# Side-chain changes in an antibody Fv against a nitrite reductase subunit

The site on the small subunit of nitrite reductase (NADH) from Actinomycetota presents a mixed chemical problem. An aspartate-rich loop, interrupted by a proline, lies beside small nonpolar residues and several arginines, so a binder must accommodate both signs of charge and the uncharged surface between them.

Target sequence: MTRWTVVCRYDDLIPERGVAALVDGEAVAVFRTHDGVLHALSNTDPFSEASVLSRGIVGDRDGAPTVASPIYKQRFDLRTGTCLDDPDVAVARYPVRVTDGIVEVGGA

Starting Fv: VH: EVTLKESGPALVKPTQTLTLTCTFSGFSLDDKRVGVGWIRQPPGKALEWLANIRSDDRKKYNPSLKNRLTISKDTSKNQVVLTMTNMDPVDTATYYCARIILNAFDVWGQGTMVTVSS VL: DIQMTQSPSSLSASVGDRVTITCLASEDIYFFLAWYQQKPGKAPKLLIYAADLLESGVPSRFSGSGSGTDYTLTISSLQPEDFATYYCQQSRKKPYTFGGGTKVEIK

This is the structural model for those sequences.
Amino acid sequence: MTRWTVVCRYDDLIPERGVAALVDGEAVAVFRTHDGVLHALSNTDPFSEASVLSRGIVGDRDGAPTVASPIYKQRFDLRTGTCLDDPDVAVARYPVRVTDGIVEVGGA
Amino acid sequence: EVTLKESGPALVKPTQTLTLTCTFSGFSLDDKRVGVGWIRQPPGKALEWLANIRSDDRKKYNPSLKNRLTISKDTSKNQVVLTMTNMDPVDTATYYCARIILNAFDVWGQGTMVTVSS
Amino acid sequence: DIQMTQSPSSLSASVGDRVTITCLASEDIYFFLAWYQQKPGKAPKLLIYAADLLESGVPSRFSGSGSGTDYTLTISSLQPEDFATYYCQQSRKKPYTFGGGTKVEIK
Repeated sequence: MTRWTVVCRYDDLIPERGVAALVDGEAVAVFRTHDGVLHALSNTDPFSEASVLSRGIVGDRDGAPTVASPIYKQRFDLRTGTCLDDPDVAVARYPVRVTDGIVEVGGA
Repeated sequence: EVTLKESGPALVKPTQTLTLTCTFSGFSLDDKRVGVGWIRQPPGKALEWLANIRSDDRKKYNPSLKNRLTISKDTSKNQVVLTMTNMDPVDTATYYCARIILNAFDVWGQGTMVTVSS
Repeated sequence: DIQMTQSPSSLSASVGDRVTITCLASEDIYFFLAWYQQKPGKAPKLLIYAADLLESGVPSRFSGSGSGTDYTLTISSLQPEDFATYYCQQSRKKPYTFGGGTKVEIK
């Protein structure tokens, strides 16, 4: 059964930016893209091992939304968690939803 | 249009080495985002992943078979080759190659049936 | 190894029925899951990748859902051409294991 953690109000999210939240002891980055869609990925950059992806630069590659890590700038597909710069590397994707204007992230 | 086709022997004797070639068109292994993998299916049974190769020559093998499998590529020929040593009748299966994008096999070859018997 | 338990192993349904097929992973796989359709004598065909993303050219009656260890393929209105065996596959961790398959028969 998925356990949902309240993160913030949807309207508090800045488009094209991320926030970090603690979800069942795991750091999770939540992003709102320009089209209003939410994405949740592990906040841990697997290349630097630092918890920093929420501070990354949101971008686009051929219509797919991405985030570039602030440390070494590897890019991750926000929909799938897959690293575009090293296809054998990916970050975990988490369920995310909006209920009555409140952003919630589910455990794995 | 993306296509892949498997080629190799239909019959192999026990202990022999199987060599299968995947010839593909409509994409290149110069693209860092793609790879090619091999999957087999014994008659009437579930699919089993064997090995993957990426454009940067990074290789992954099913750990239960790693000592028997070798995967390689020839980017200029649009080919990927799988070698499997010490074949046994339990290895009788249809062998598929398939393109990998986003950690999924999005286009498959038609498959080639390999029978291992004396 | 991550075990993928697929249920049911087979089912019979009528044209127009809603069909659900479930995959249970032995550990969390974080949406690293694909669904394949395989018709007799044919190679598998990708339907769904990343748990819930529809492959290009696949009819919209197919959808994927789930998270963590529990994932579902849904066919919202079964068609005669949907007679096939369906497989899930996880891509979180080697070996990239498949479920045992679900055979869907049309009544």

All structures and outcomes here are computed predictions, and none has been measured. Binder residues are marked HC (heavy chain) or LC (light chain), and unmarked residues belong to the target. Numbering is sequential along each chain rather than by an antibody scheme. Each variant is built on and compared with the template, the best design so far.

## HC Arg54Tyr

In the starting design, HC Arg54 of CDR-H2 rests against Pro87 and forms a salt bridge with Asp88. With tyrosine here, predicted affinity increases greatly, and the variant becomes the template. The tyrosine lies against both residues and hydrogen-bonds to Asp88, which also gains a salt bridge with LC Lys94. The ring probably adds packing while nearby basic residues supply the countercharge.

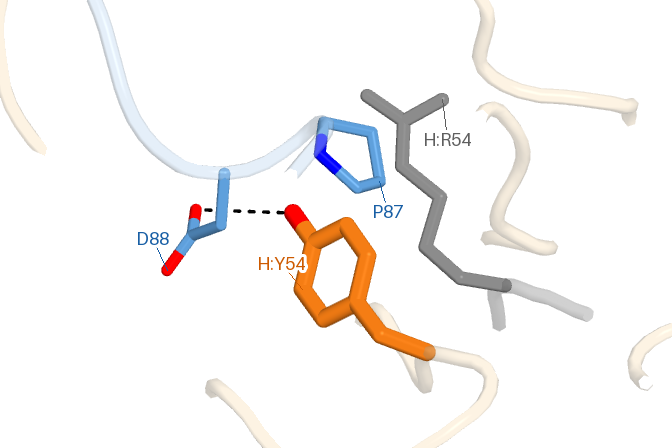
HC Arg54Tyr beside Pro87 and Asp88, with the old side chain gray, the new one orange and target residues blue. These views use one predicted model apiece and draw its polar contacts as dashes; the text follows the consensus of the predictions, so the two can differ.

## HC Tyr54Arg/Arg58Lys/Lys60Arg and LC Tyr96Trp

Arginine returns to HC 54, and two basic residues are exchanged: HC Arg58, which pairs with Asp86 and Asp88, and HC Lys60, which pairs with Asp88. LC Tyr96, which grazes Asp88, becomes tryptophan. This variant comes out far behind in the prediction. All three HC positions form salt bridges, but the tyrosine's packing against Asp88 is gone. The reversion is a likely cause, though it is not isolated here.

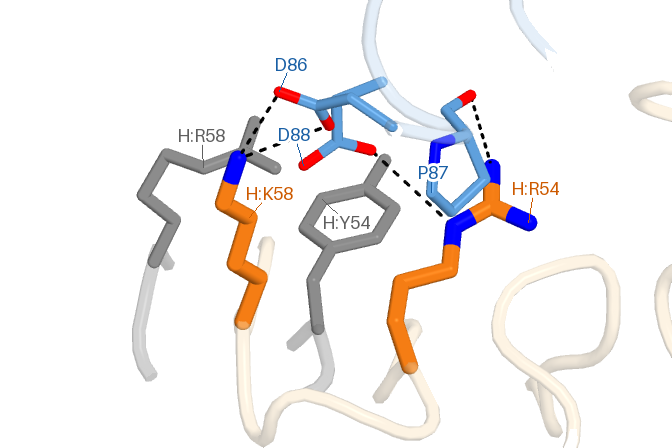
HC Tyr54Arg/Arg58Lys with Asp86, Pro87 and Asp88.

## HC Val34Ile and LC Arg92Leu

HC Val34 in CDR-H1 and LC Arg92 in CDR-L3 make only marginal contact, with Pro87 and Ala92 respectively. The variant is expected to be a much weaker binder and cannot be placed reliably on the target. Such slight original contacts do not explain the loss.

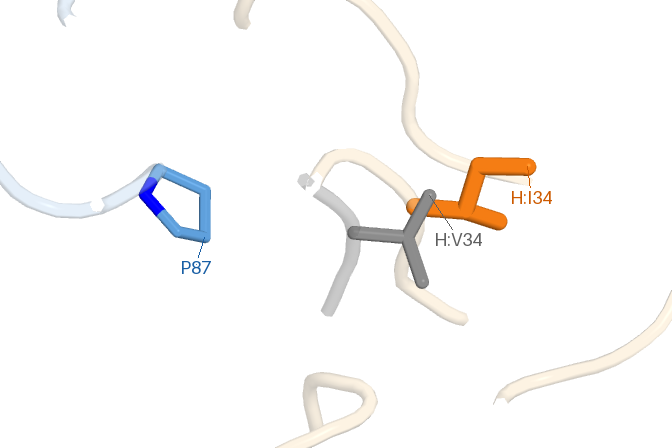
HC Val34Ile near Pro87.

## HC Lys60His and LC Phe31Gln

HC Lys60 pairs with Asp88, while LC Phe31 in CDR-L1 covers Arg93, Tyr94 and Pro95. Predicted affinity decreases sharply, and the binding geometry becomes uncertain. Histidine is mostly neutral and glutamine is polar, so lost charge, lost aromatic packing or both may be responsible.

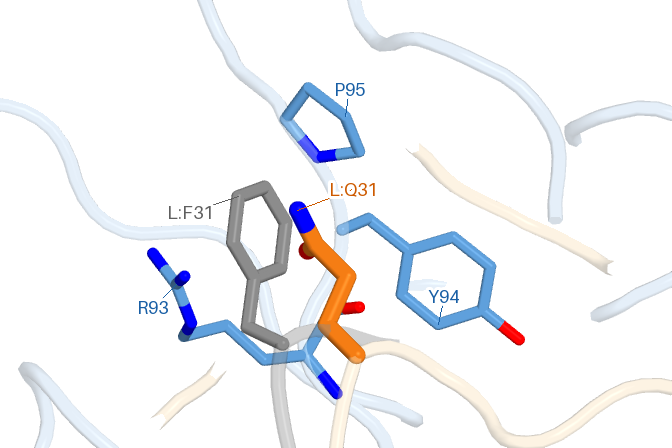
LC Phe31Gln with Arg93, Tyr94 and Pro95.

## HC Arg58Lys and LC Phe32His

HC Arg58 bridges Asp86 and Asp88, and LC Phe32 lies along Ala90, Val91 and Ala92. The two changes are predicted to stabilize the complex, and both enter the template. The lysine keeps both salt bridges and presses against Asp88, the histidine hydrogen-bonds to the Val91 backbone, and LC Tyr49 gains a hydrogen bond to Arg79. A polar ring may suit the accessible backbone of this strand, but either change could account for the gain.

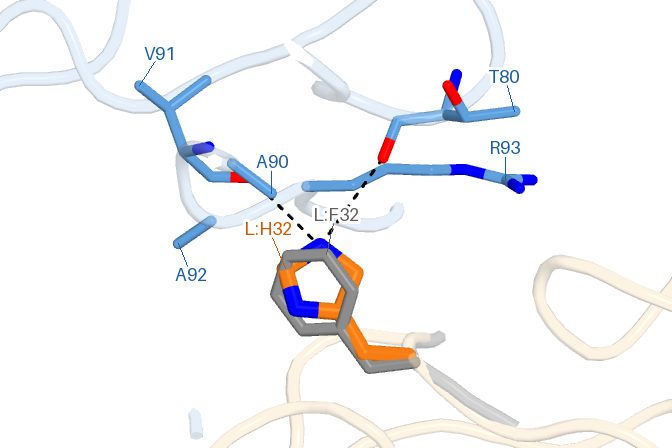
LC Phe32His with Thr80, Ala90, Val91, Ala92 and Arg93.

## LC Lys94His

LC Lys94 in CDR-L3 forms a salt bridge with Asp88. Histidine at this position comes out far behind in the prediction, with no dependable bound arrangement. Because the change stands alone, it suggests that Asp88 needs a long, positively charged partner here.

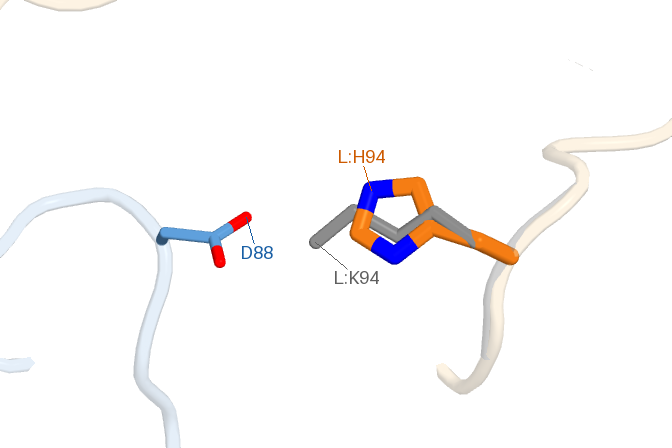
LC Lys94His near Asp88, with the variant overlaid on the template's pose.

## LC Asp52Asn

LC Asp52 in CDR-L2 pairs with Arg93. When its neutral amide counterpart takes its place, predicted affinity decreases. Asparagine still hydrogen-bonds to Arg93, but the salt bridge is lost. The two side chains are similar in shape, which points to charge as the useful property.

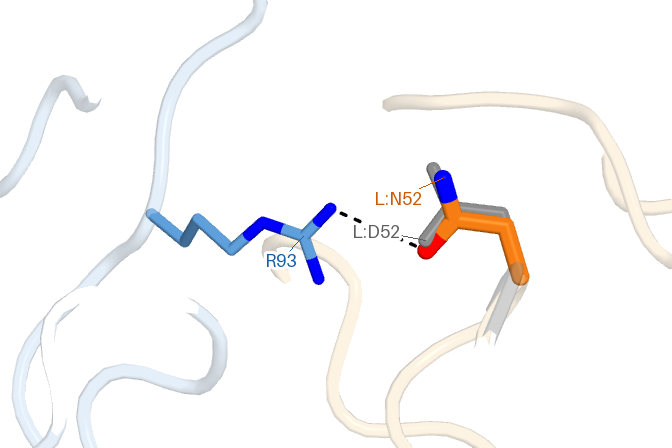
LC Asp52Asn beside Arg93.

## HC Tyr54Arg and LC Phe31Met/His32Phe/Tyr96Leu

In the template, HC Tyr54 contacts Pro87 and Asp88, LC Phe31 covers Arg93 through Pro95, LC His32 bonds to Val91, and LC Tyr96 has no persistent contact. The combination is expected to be a far weaker binder. Methionine retains the partners of LC Phe31, but phenylalanine trades the Val91 hydrogen bond for packing, and HC Lys58 loses its bridge to Asp86. Arginine at HC 54 again accompanies a loss, although the other changes may contribute.

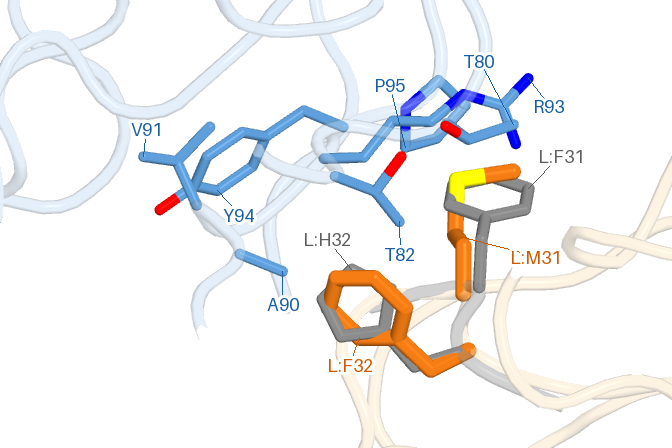
LC Phe31Met/His32Phe with Ala90, Val91, Arg93, Tyr94 and Pro95.

## HC Lys60Arg/Asn103Leu and LC Glu55Gln/Tyr96Trp

HC Lys60 pairs with Asp88, and HC Asn103 in CDR-H3 only brushes Thr82 and Ala90. Neither LC residue touches the target consistently. The variant comes out ahead in the prediction, and all four changes are carried forward. Arginine preserves the salt bridge, leucine settles against Thr82, and the LC positions remain out of steady contact. Nonpolar packing on the threonine is a plausible benefit, but its share cannot be separated.

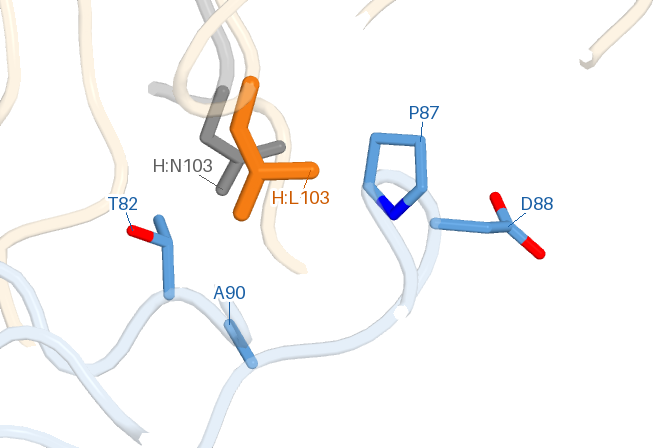
HC Asn103Leu with Thr82, Pro87, Asp88 and Ala90.

## HC Tyr54Asn/Ser55Tyr

These changes shift the tyrosine from HC 54, where it meets Pro87 and Asp88, to a neighboring position with no lasting contact. The shift is predicted to destabilize the complex severely. Both new residues touch Pro87 and the asparagine hydrogen-bonds to Asp86, but neither engages Asp88, which also loses HC Lys58. Contacts elsewhere on the loop apparently do not replace those with Asp88.

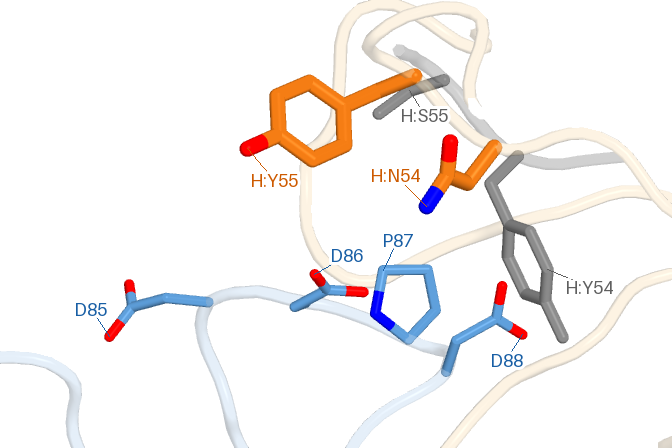
HC Tyr54Asn/Ser55Tyr with Asp85, Asp86, Pro87 and Asp88.

## HC Tyr54Phe and LC Ala50Lys/Asp52Tyr/Leu53Ile

HC Tyr54 hydrogen-bonds to Asp88. In CDR-L2, LC Ala50 sits against Thr80 and makes a backbone hydrogen bond to Arg93, LC Asp52 pairs with Arg93, and LC Leu53 touches Arg79. Predicted affinity decreases steeply, and no reliable complex emerges. Possible causes include the missing hydroxyl at HC 54, the lost salt bridge and a lysine placed near target arginines.

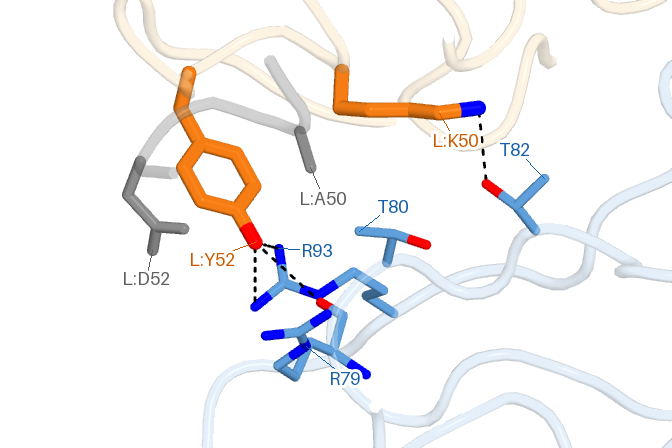
LC Ala50Lys/Asp52Tyr with Arg79, Thr80, Thr82 and Arg93.

## LC Tyr30Ala

LC Tyr30 in CDR-L1 spans Ala92 and Tyr94. With alanine here, the design is expected to be a much weaker binder. The methyl group still reaches Ala92, as LC Arg92 now does, but the contact with Tyr94 disappears. The reach and surface of the ring therefore seem important.

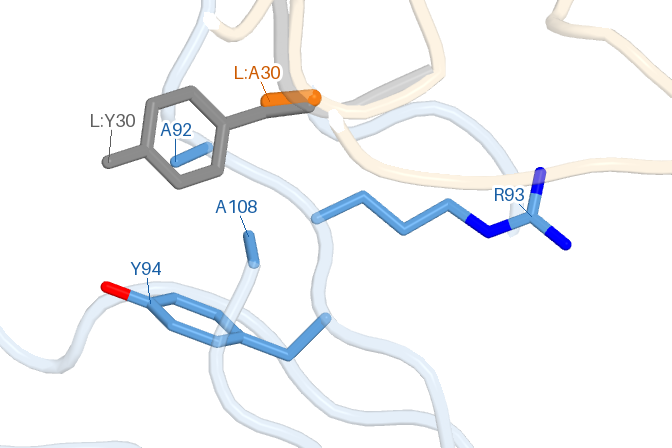
LC Tyr30Ala with Ala92, Arg93, Tyr94 and Ala108.

## HC Lys58Asn/Leu103His and LC Ala50Glu/Asp52Glu

HC Lys58 bridges Asp86 and Asp88, HC Leu103 contacts Thr82, LC Ala50 meets Thr80 and Arg93, and LC Asp52 pairs with Arg93. In the prediction, this set comes out far behind. The glutamates preserve their positions' contacts, and histidine adds hydrogen bonds to the backbone of Pro87 and Val89. However, asparagine scarcely reaches the aspartates, and LC Leu53 leaves Arg79. The lost charge at HC 58 may outweigh the additions.

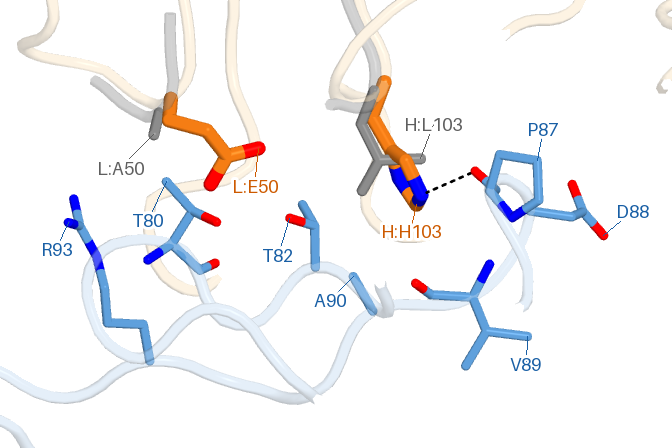
HC Leu103His and LC Ala50Glu with Thr80, Thr82, Pro87, Val89 and Arg93.

## HC Tyr54His

A smaller ring replaces HC Tyr54, which lies against Pro87 and Asp88. The change is predicted to destabilize the complex. Histidine keeps the proline contact but neither packs against Asp88 nor bonds to it, suggesting that tyrosine's length and hydroxyl let it serve both residues.

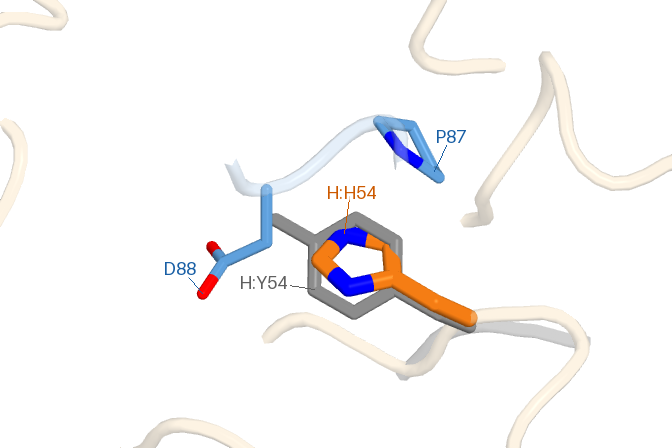
HC Tyr54His with Pro87 and Asp88.

## HC Leu103Trp

HC Leu103, which rests on Thr82, becomes tryptophan. Predicted affinity decreases greatly. The indole touches Thr82 and Pro87 through Ala90 and bonds to the Pro87 backbone. Meanwhile, Asp88 loses its hydrogen bond with HC Tyr54 and its salt bridge with HC Lys58, and Val91 loses its bond with LC His32. The bulky ring probably displaces interactions worth more than those it adds.

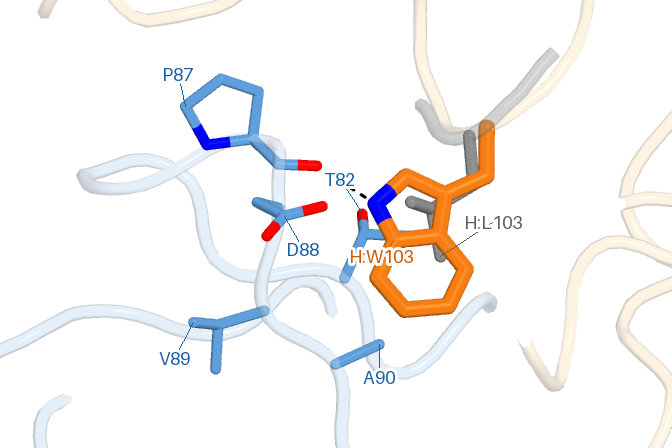
HC Leu103Trp with Thr82 and Pro87 through Ala90.

## HC Arg54Tyr/Arg58Lys/Lys60Arg/Asn103Leu and LC Phe32His/Glu55Gln/Tyr96Trp

The best design carries these seven changes. Its interface is modelled with confidence, and it is expected to be a much stronger binder than the starting Fv.

Final Fv: VH: EVTLKESGPALVKPTQTLTLTCTFSGFSLDDKRVGVGWIRQPPGKALEWLANIYSDDKKRYNPSLKNRLTISKDTSKNQVVLTMTNMDPVDTATYYCARIILLAFDVWGQGTMVTVSS VL: DIQMTQSPSSLSASVGDRVTITCLASEDIYFHLAWYQQKPGKAPKLLIYAADLLQSGVPSRFSGSGSGTDYTLTISSLQPEDFATYYCQQSRKKPWTFGGGTKVEIK

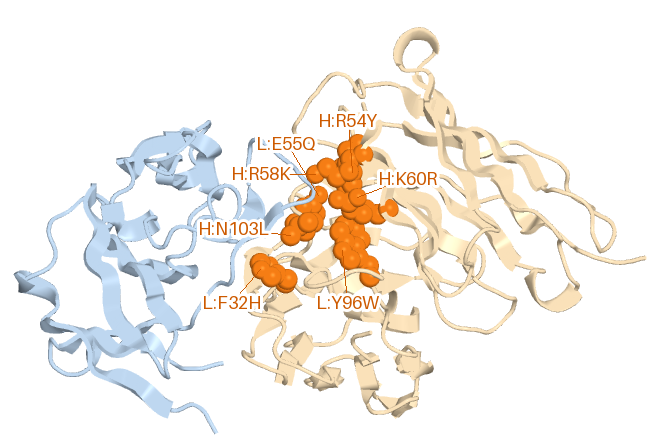
The final complex, with the target pale blue, the binder pale orange and side chains that differ from the start as orange spheres.

On the acidic loop, the predictions favor surrounding Asp88 with basic side chains at HC 58, HC 60 and LC 94, together with a tyrosine at HC 54 that both packs and hydrogen-bonds. Along Ala92 to Pro95, they favor aromatic rings at LC 30 and probably LC 31, with a negative charge at LC 52 facing Arg93. Histidine at LC 32 and leucine at HC 103 also appear suitable, although each arrives alongside other changes.

The predictions disfavor neutralizing the salt bridges at LC 52 and LC 94, truncating LC Tyr30, replacing HC Tyr54 or crowding HC 103 with tryptophan. Additional contacts appear to offer little when they come at the expense of the network around Asp88.